The target is an SCP2 sterol-binding domain-containing protein from Actinomycetota.

Target sequence: MAESVQEFFKELPGRADQSKTAGMNNSYLFDIEGAGQWLVAVEDGTVNVSEGGGDADTTITTSEETMMAVVRGEQNPTTAYMTGKLKIKGDMGAAMKLQKLF

Starting minibinder sequence: SEEEEEEEEDMAEVLGLLKELYRDYENNGGPSDELLEKVLKAVKENENVREILLKELREFAEEFEEEGDEGFAEYLREIIEKIEEYLESQ

This is the structural model for those sequences.
């Protein structure tokens, strides 16, 4: 299990299930307050992650604490979204496809 | 796939409604008539949205109660009751 946001994003390309991400063509900006920004591009089963900001179809904004709680299974991401601990800008349909990455 | 896209659209609608319900609770403390009408229309028009929404509402009522937010938990249970009463009357 990742011990930091940095480790999580570093490991993400190798963790992603190519069968679940086949057919996806989406880009995500993860803006993790207190930790930094990561750009995640999913192109037909290939997941590419780059550190730093950029243009993306969907922006996910949350705190480092909330992000790690979600990654560890300690925080329900839907509850975090409902209560504003996690914000989504852009296409909600694309945001729903994010679950295929994890 | 078209089935996968339809399921994502249904879930996105449910998530939107849940977020509106939380804001309604924060602002008003109880179900507003306008939001309730919107919720009832959604559950009438789409059986998948109905099933997903009711499941999520029940799970979240328990989760928020366990976390000590009994006010929002009771708000959610009132929404569930209103949906069930509406569906029985149809």
């Amino acid at each position: 299990m990742a011990e930091s946001v940095q480790e999580f994003f570093k490991e993400l390309p190798g963790r992603a299930d190519q069968s679940k991400t086949a057919g996806m063509n989406n880009s995500y900006l993860f803006d993790i307050e207190g930790a930094g920004q990561w750009l995640v591009a999913v192109e037909d089963g290939t997941v590419n992650v780059s550190e730093g900001g950029g243009d993306a179809d969907t922006t996910i904004t949350t705190s480092e604490e909330t992000m790690m709680a979600v990654v560890r299974g300690e925080q329900n991401p839907t509850t975090a979204y409902m209560t504003g601990k996690l914000k989504i800008k852009g296409d909600m349909g694309a945001a729903m496809k994010l679950q295929k990455l994890f | 796939s078209e089935e996968e896209e339809e399921e994502e659209e249904d879930m996105a609608e449910v998530l939107g409604l849940l977020k509106e319900l939380y804001r309604d609770y924060e602002n008003n403390g109880g179900p507003s008539d306008e939001l309730l009408e919107k919720v009832l229309k959604a559950v009438k028009e789409n059986e998948n949205v109905r099933e997903i929404l009711l499941k999520e509402l029940r799970e979240f009522a328990e989760e928020f109660e366990e976390e000590g937010d009994e006010g929002f938990a009771e708000y959610l249970r009132e929404i569930i009751e209103k949906i069930e009463e509406y569906l029985e009357s149809q």

All structures and outcomes here are computed predictions, and none has been checked by experiment.

The first candidate carries L18→K/F64→V, and the modelled interaction gets much weaker. In the starting binder, L18 on helix 1 and F64 on helix 3 both rest against target M82, and F64 also covers target T79 and T83. The candidate has no reliable placement. Adding a charge beside methionine while shrinking an aromatic side chain plausibly disrupts a nonpolar patch.

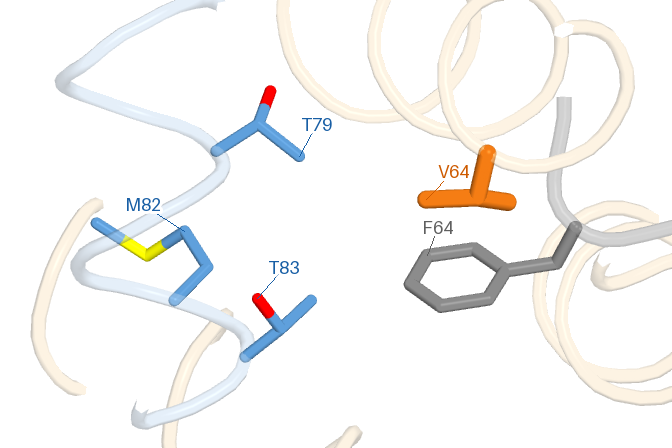
F64→V beside target T79, M82 and T83, with the old side chain gray, the new one orange and target residues blue. Dashes in these pictures mark polar contacts in a single prediction; the text goes by what most predictions agree on, which may be fewer bonds.

With E8→Y/L18→P/Y22→F, the modelled interaction also becomes much weaker. Originally, binder E8 lies against target K97, L18 against M82, and Y22 against M82 and T83; the new contacts are uncertain. Proline tends to break helices, making it a suspect, but the swaps cannot be separated.

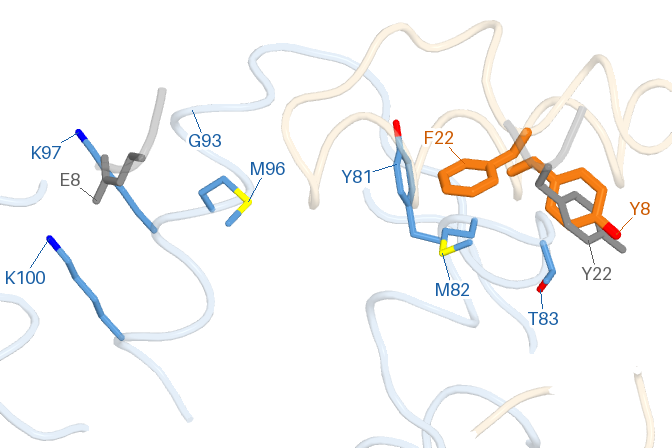
E8→Y and Y22→F, laid onto the earlier pose, with target Y81, M82, T83, M96 and K97.

E8→L/Y22→M/F72→G greatly weakens the modelled interaction. Besides replacing the glutamate next to target K97, it removes two rings that touch target M82, and glycine may loosen binder helix 4. These remain inferences, since no dependable complex emerges.

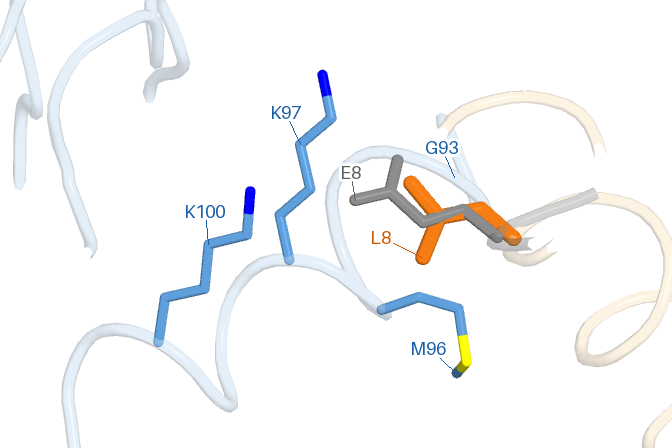
E8→L near target G93, M96, K97 and K100.

F64→V alone makes the modelled interaction weaker and leaves the binder's position uncertain. Valine is probably too short to span target T79, M82 and T83 as the ring does. The first candidate loses more, suggesting that L18→K does additional harm there.

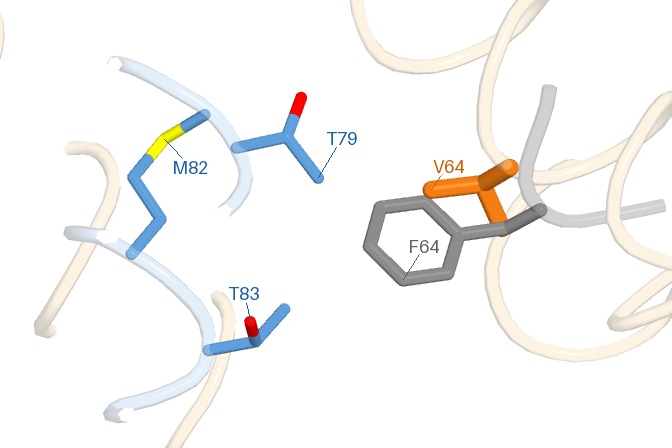
F64→V with target T79, M82 and T83.

Next comes F60→S, and the modelled interaction gets much stronger. F60 on helix 3 touches target T78 and M82, whereas serine keeps only the M82 contact, and binder L15 now reaches target Y81. Removing bulk may let helix 1 settle more closely. This candidate replaces the starting binder as the parent sequence, on which further swaps are made.

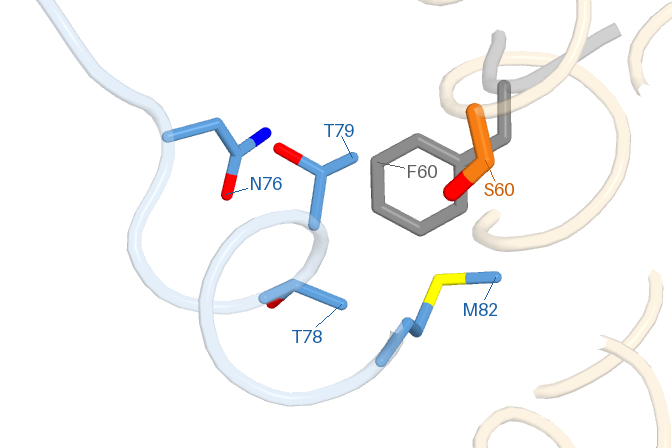
F60→S beside target N76, T78, T79 and M82.

Against this parent sequence, L15→Y/K19→F gives a much weaker modelled interaction. Binder L15 sits among target T78, Y81 and M96, and K19 lies along Y81. The two new rings may fit poorly there, but without a trustworthy placement the contacts cannot say.

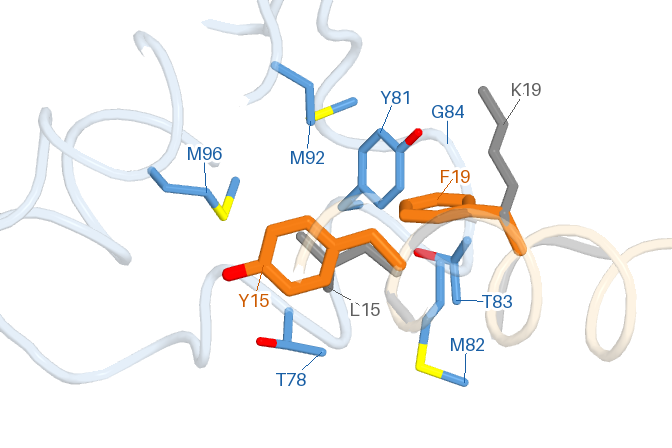
L15→Y/K19→F, laid onto the earlier pose, with target T78, Y81, M82 and M96.

After K19→M, the modelled interaction is much weaker. Lysine touches target Y81, while methionine touches T78, Y81 and I88, but with the binder docked differently. The added contacts thus belong to another arrangement, and they do not explain the loss.

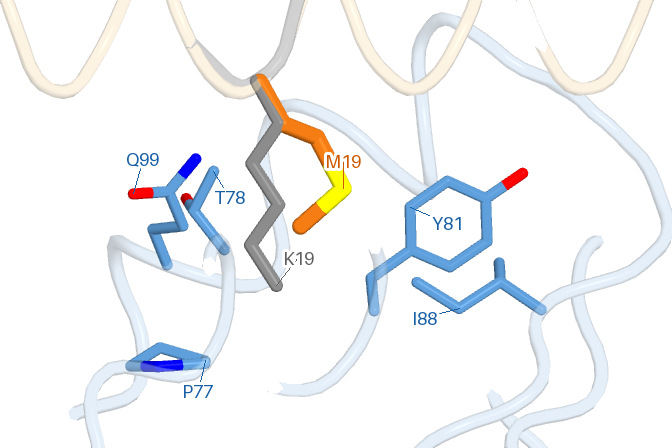
K19→M, with the old binder laid onto the new pose, near target T78, Y81 and I88.

L15→W/K19→W/Y22→G leaves the modelled interaction about the same. Binder W15 keeps leucine's partners and adds a backbone hydrogen bond to target Y81, W19 meets target Y81 and G84, and G22 only grazes target M82. Binder E8 gains a salt bridge with target K97, while binder R23 and E67 hydrogen-bond to the target's M82 backbone and T79, respectively. However, binder S60 loses target M82, and E63 loses its hydrogen bond to target N76. Gains and losses appear to cancel, and the parent sequence stays.

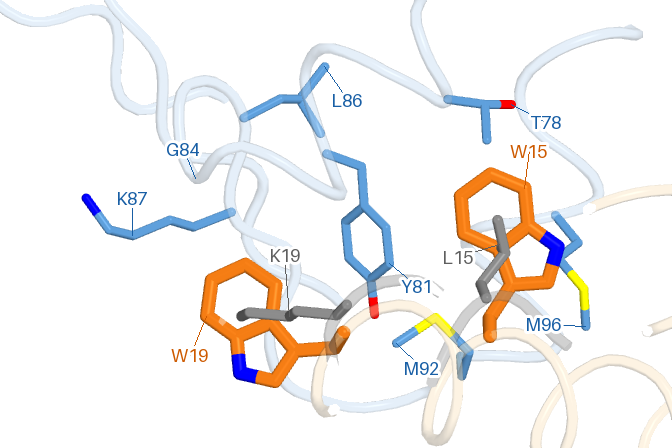
L15→W and K19→W among target T78, Y81, G84 and M96.

E74→K, on binder helix 4, makes little difference to the modelled interaction. Neither side chain consistently reaches the target. A salt bridge from binder E4 to target K100 disappears at no evident cost, and the swap is not kept.

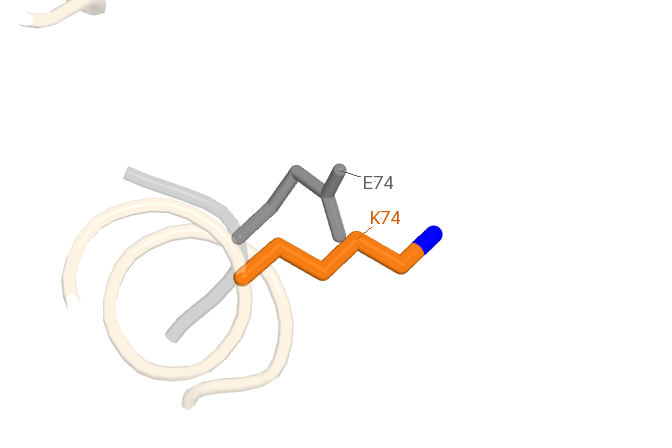
Binder E74→K, with no target residue close enough to draw.

Under E26→K/E51→K/E56→S, the modelled interaction holds steady. Binder positions 26 and 51 make no lasting contact before or after, and position 56 gives up only a glancing touch on target T78. These charges seem peripheral, and the parent sequence is retained.

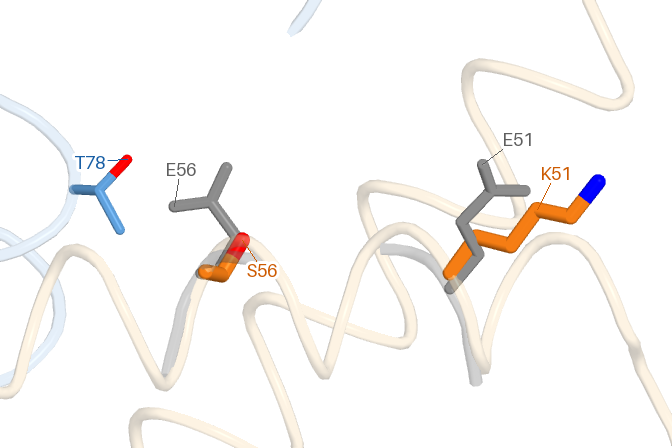
E56→S and E51→K, shown with target T78.

L15→M/K19→R/F72→L makes the modelled interaction stronger. Flexible M15 keeps the contacts with target T78, Y81 and M96. R19 still lies along target Y81, but also touches M82 and hydrogen-bonds to its backbone, a role suited to arginine's long stem and donor-rich tip. Binder positions 72 and 60 lose target M82 as binder L76 gains it. No swap can be credited alone, and all three enter the parent sequence.

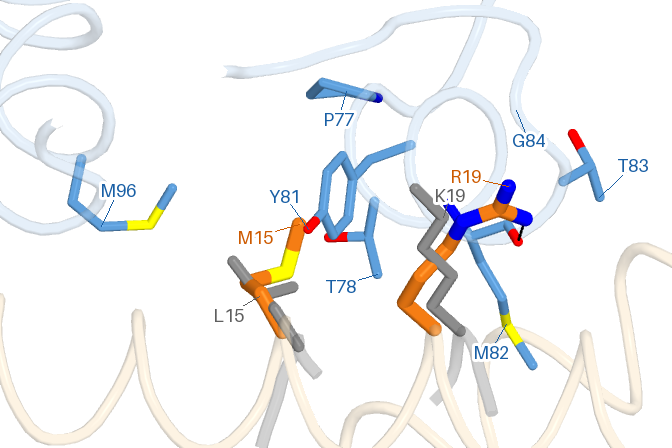
L15→M and K19→R beside target T78, Y81, M82 and M96.

With E8→K/Y22→N, the modelled interaction gets weaker. Binder E8 touches target M96 and K97 and forms a salt bridge with K100; K8 instead meets target D91, perhaps repelled by those lysines. N22 retains target M82 and T83 and hydrogen-bonds to the M82 backbone. Binder M11 and M15 gain target M92, but M15 loses T78, and binder E63 trades its hydrogen bond to target N76 for contact with T79. Either swap could drive this rearrangement, and both are dropped.

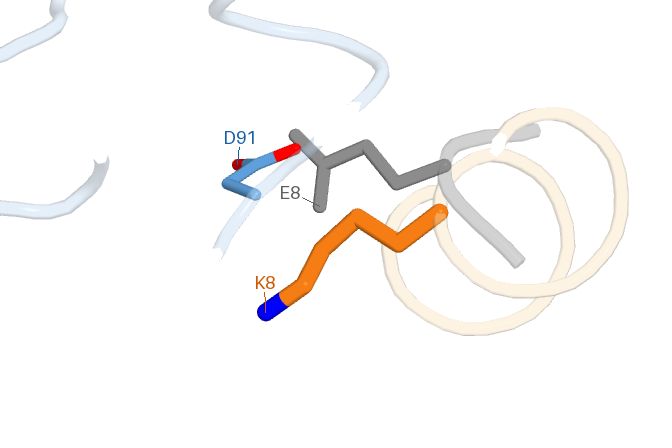
E8→K near target D91, with the old binder laid onto the new pose.

E8→I/M11→Q strengthens the modelled interaction. I8 gives up the salt bridge but lies across target G93, M96 and K97, where glycine's lack of a side chain may leave room for a branched hydrocarbon. Q11 preserves methionine's contact with target M96 and adds an amide hydrogen bond to target Q99. Either or both may help, and the pair joins the parent sequence.

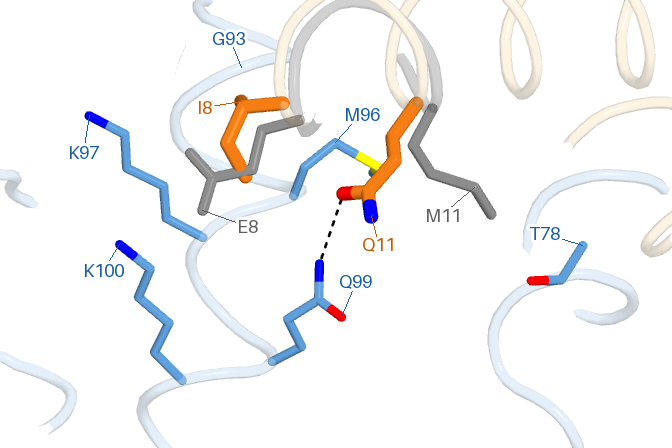
E8→I/M11→Q with target G93, M96, K97, Q99 and K100.

On this background, E26→K/E56→S leaves the modelled interaction essentially unchanged. Again, binder position 26 has no stable partner, and position 56 loses only a faint contact with target T78. Neither swap is carried forward.

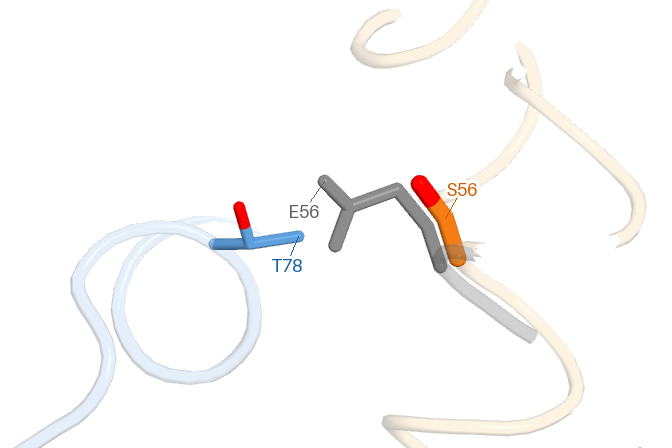
E56→S near target T78.

Q11→Y/E63→Y/L76→M produces a much weaker modelled interaction. Y11 still touches target M96 but loses the hydrogen bond to Q99. Binder E63 hydrogen-bonds to target N76 and T79, whereas Y63 bonds to Q75 and rests against Q75 and T79. Binder M76 gains target M82, and binder E56 gains a hydrogen bond to target T78. The lost polar pairings may matter more than these additions.

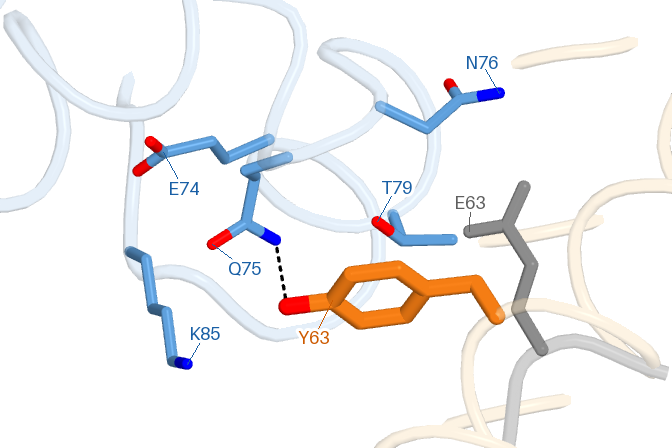
E63→Y among target Q75, N76 and T79.

Following I8→N/S60→Q, the modelled interaction is weaker. Of isoleucine's target partners, N8 keeps only K97. S60 merely skims the surface, while Q60 presses against target T79 and M82 and hydrogen-bonds to T79. Meanwhile, binder Q11 loses its bond to target Q99, and E63 its bonds to target N76 and T79. Reduced nonpolar coverage, or competition between Q60 and E63, could account for the decline.

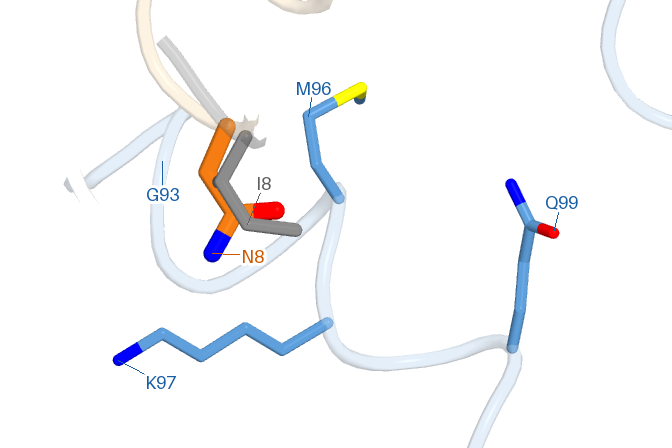
I8→N beside target G93, M96, K97 and Q99.

The best design overall carries E8→I/M11→Q/L15→M/K19→R/F60→S/F72→L. Its interface is confidently predicted, and its modelled interaction is much stronger than the starting binder's.

Final sequence: SEEEEEEIEDQAEVMGLLRELYRDYENNGGPSDELLEKVLKAVKENENVREILLKELRESAEEFEEEGDEGLAEYLREIIEKIEEYLESQ

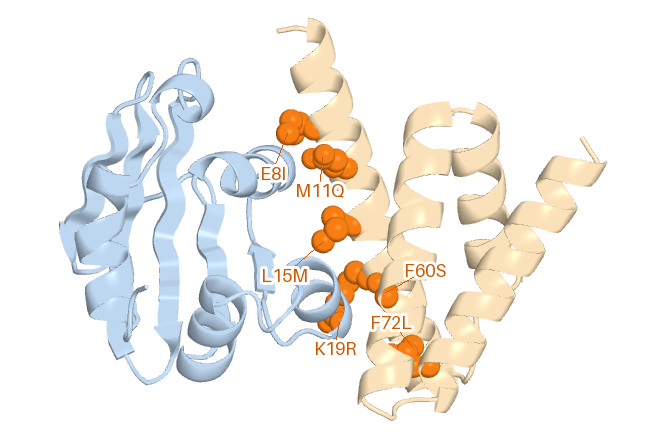
The whole final complex, with the target pale blue, the binder pale orange and side chains that differ from the start as orange spheres.

For this target, the predictions favor a binder that covers the nonpolar surface around target Y81, M82 and M96 and places polar partners at its edges. Helix 1 carries most of the interface. Its nonpolar side chains are I8 over target G93, M96 and K97, A12 against M92, M15 among T78, Y81 and M96, and L18 against M82, with aromatic Y22 over M82 and T83. Binder Q11 and R19 supply hydrogen bonds to target Q99 and the M82 backbone, while E4 and E5 pair with target K100 and K97. The preferences at binder positions 8, 11, 15 and 19 rest largely on combined swaps.

On helix 3, single swaps give clearer guidance: the predictions favor small serine over phenylalanine at position 60, but a ring over valine at 64. Between them, binder E63 offers a carboxylate to target N76 and T79. The predictions argue against shrinking binder F64 or using methionine at 19. Less certainly, because they come with other swaps, lysine or proline at 18, lysine or asparagine at 8, and tyrosine at 11 or 63 are also best avoided. Changing charges away from the interface brings no predicted gain.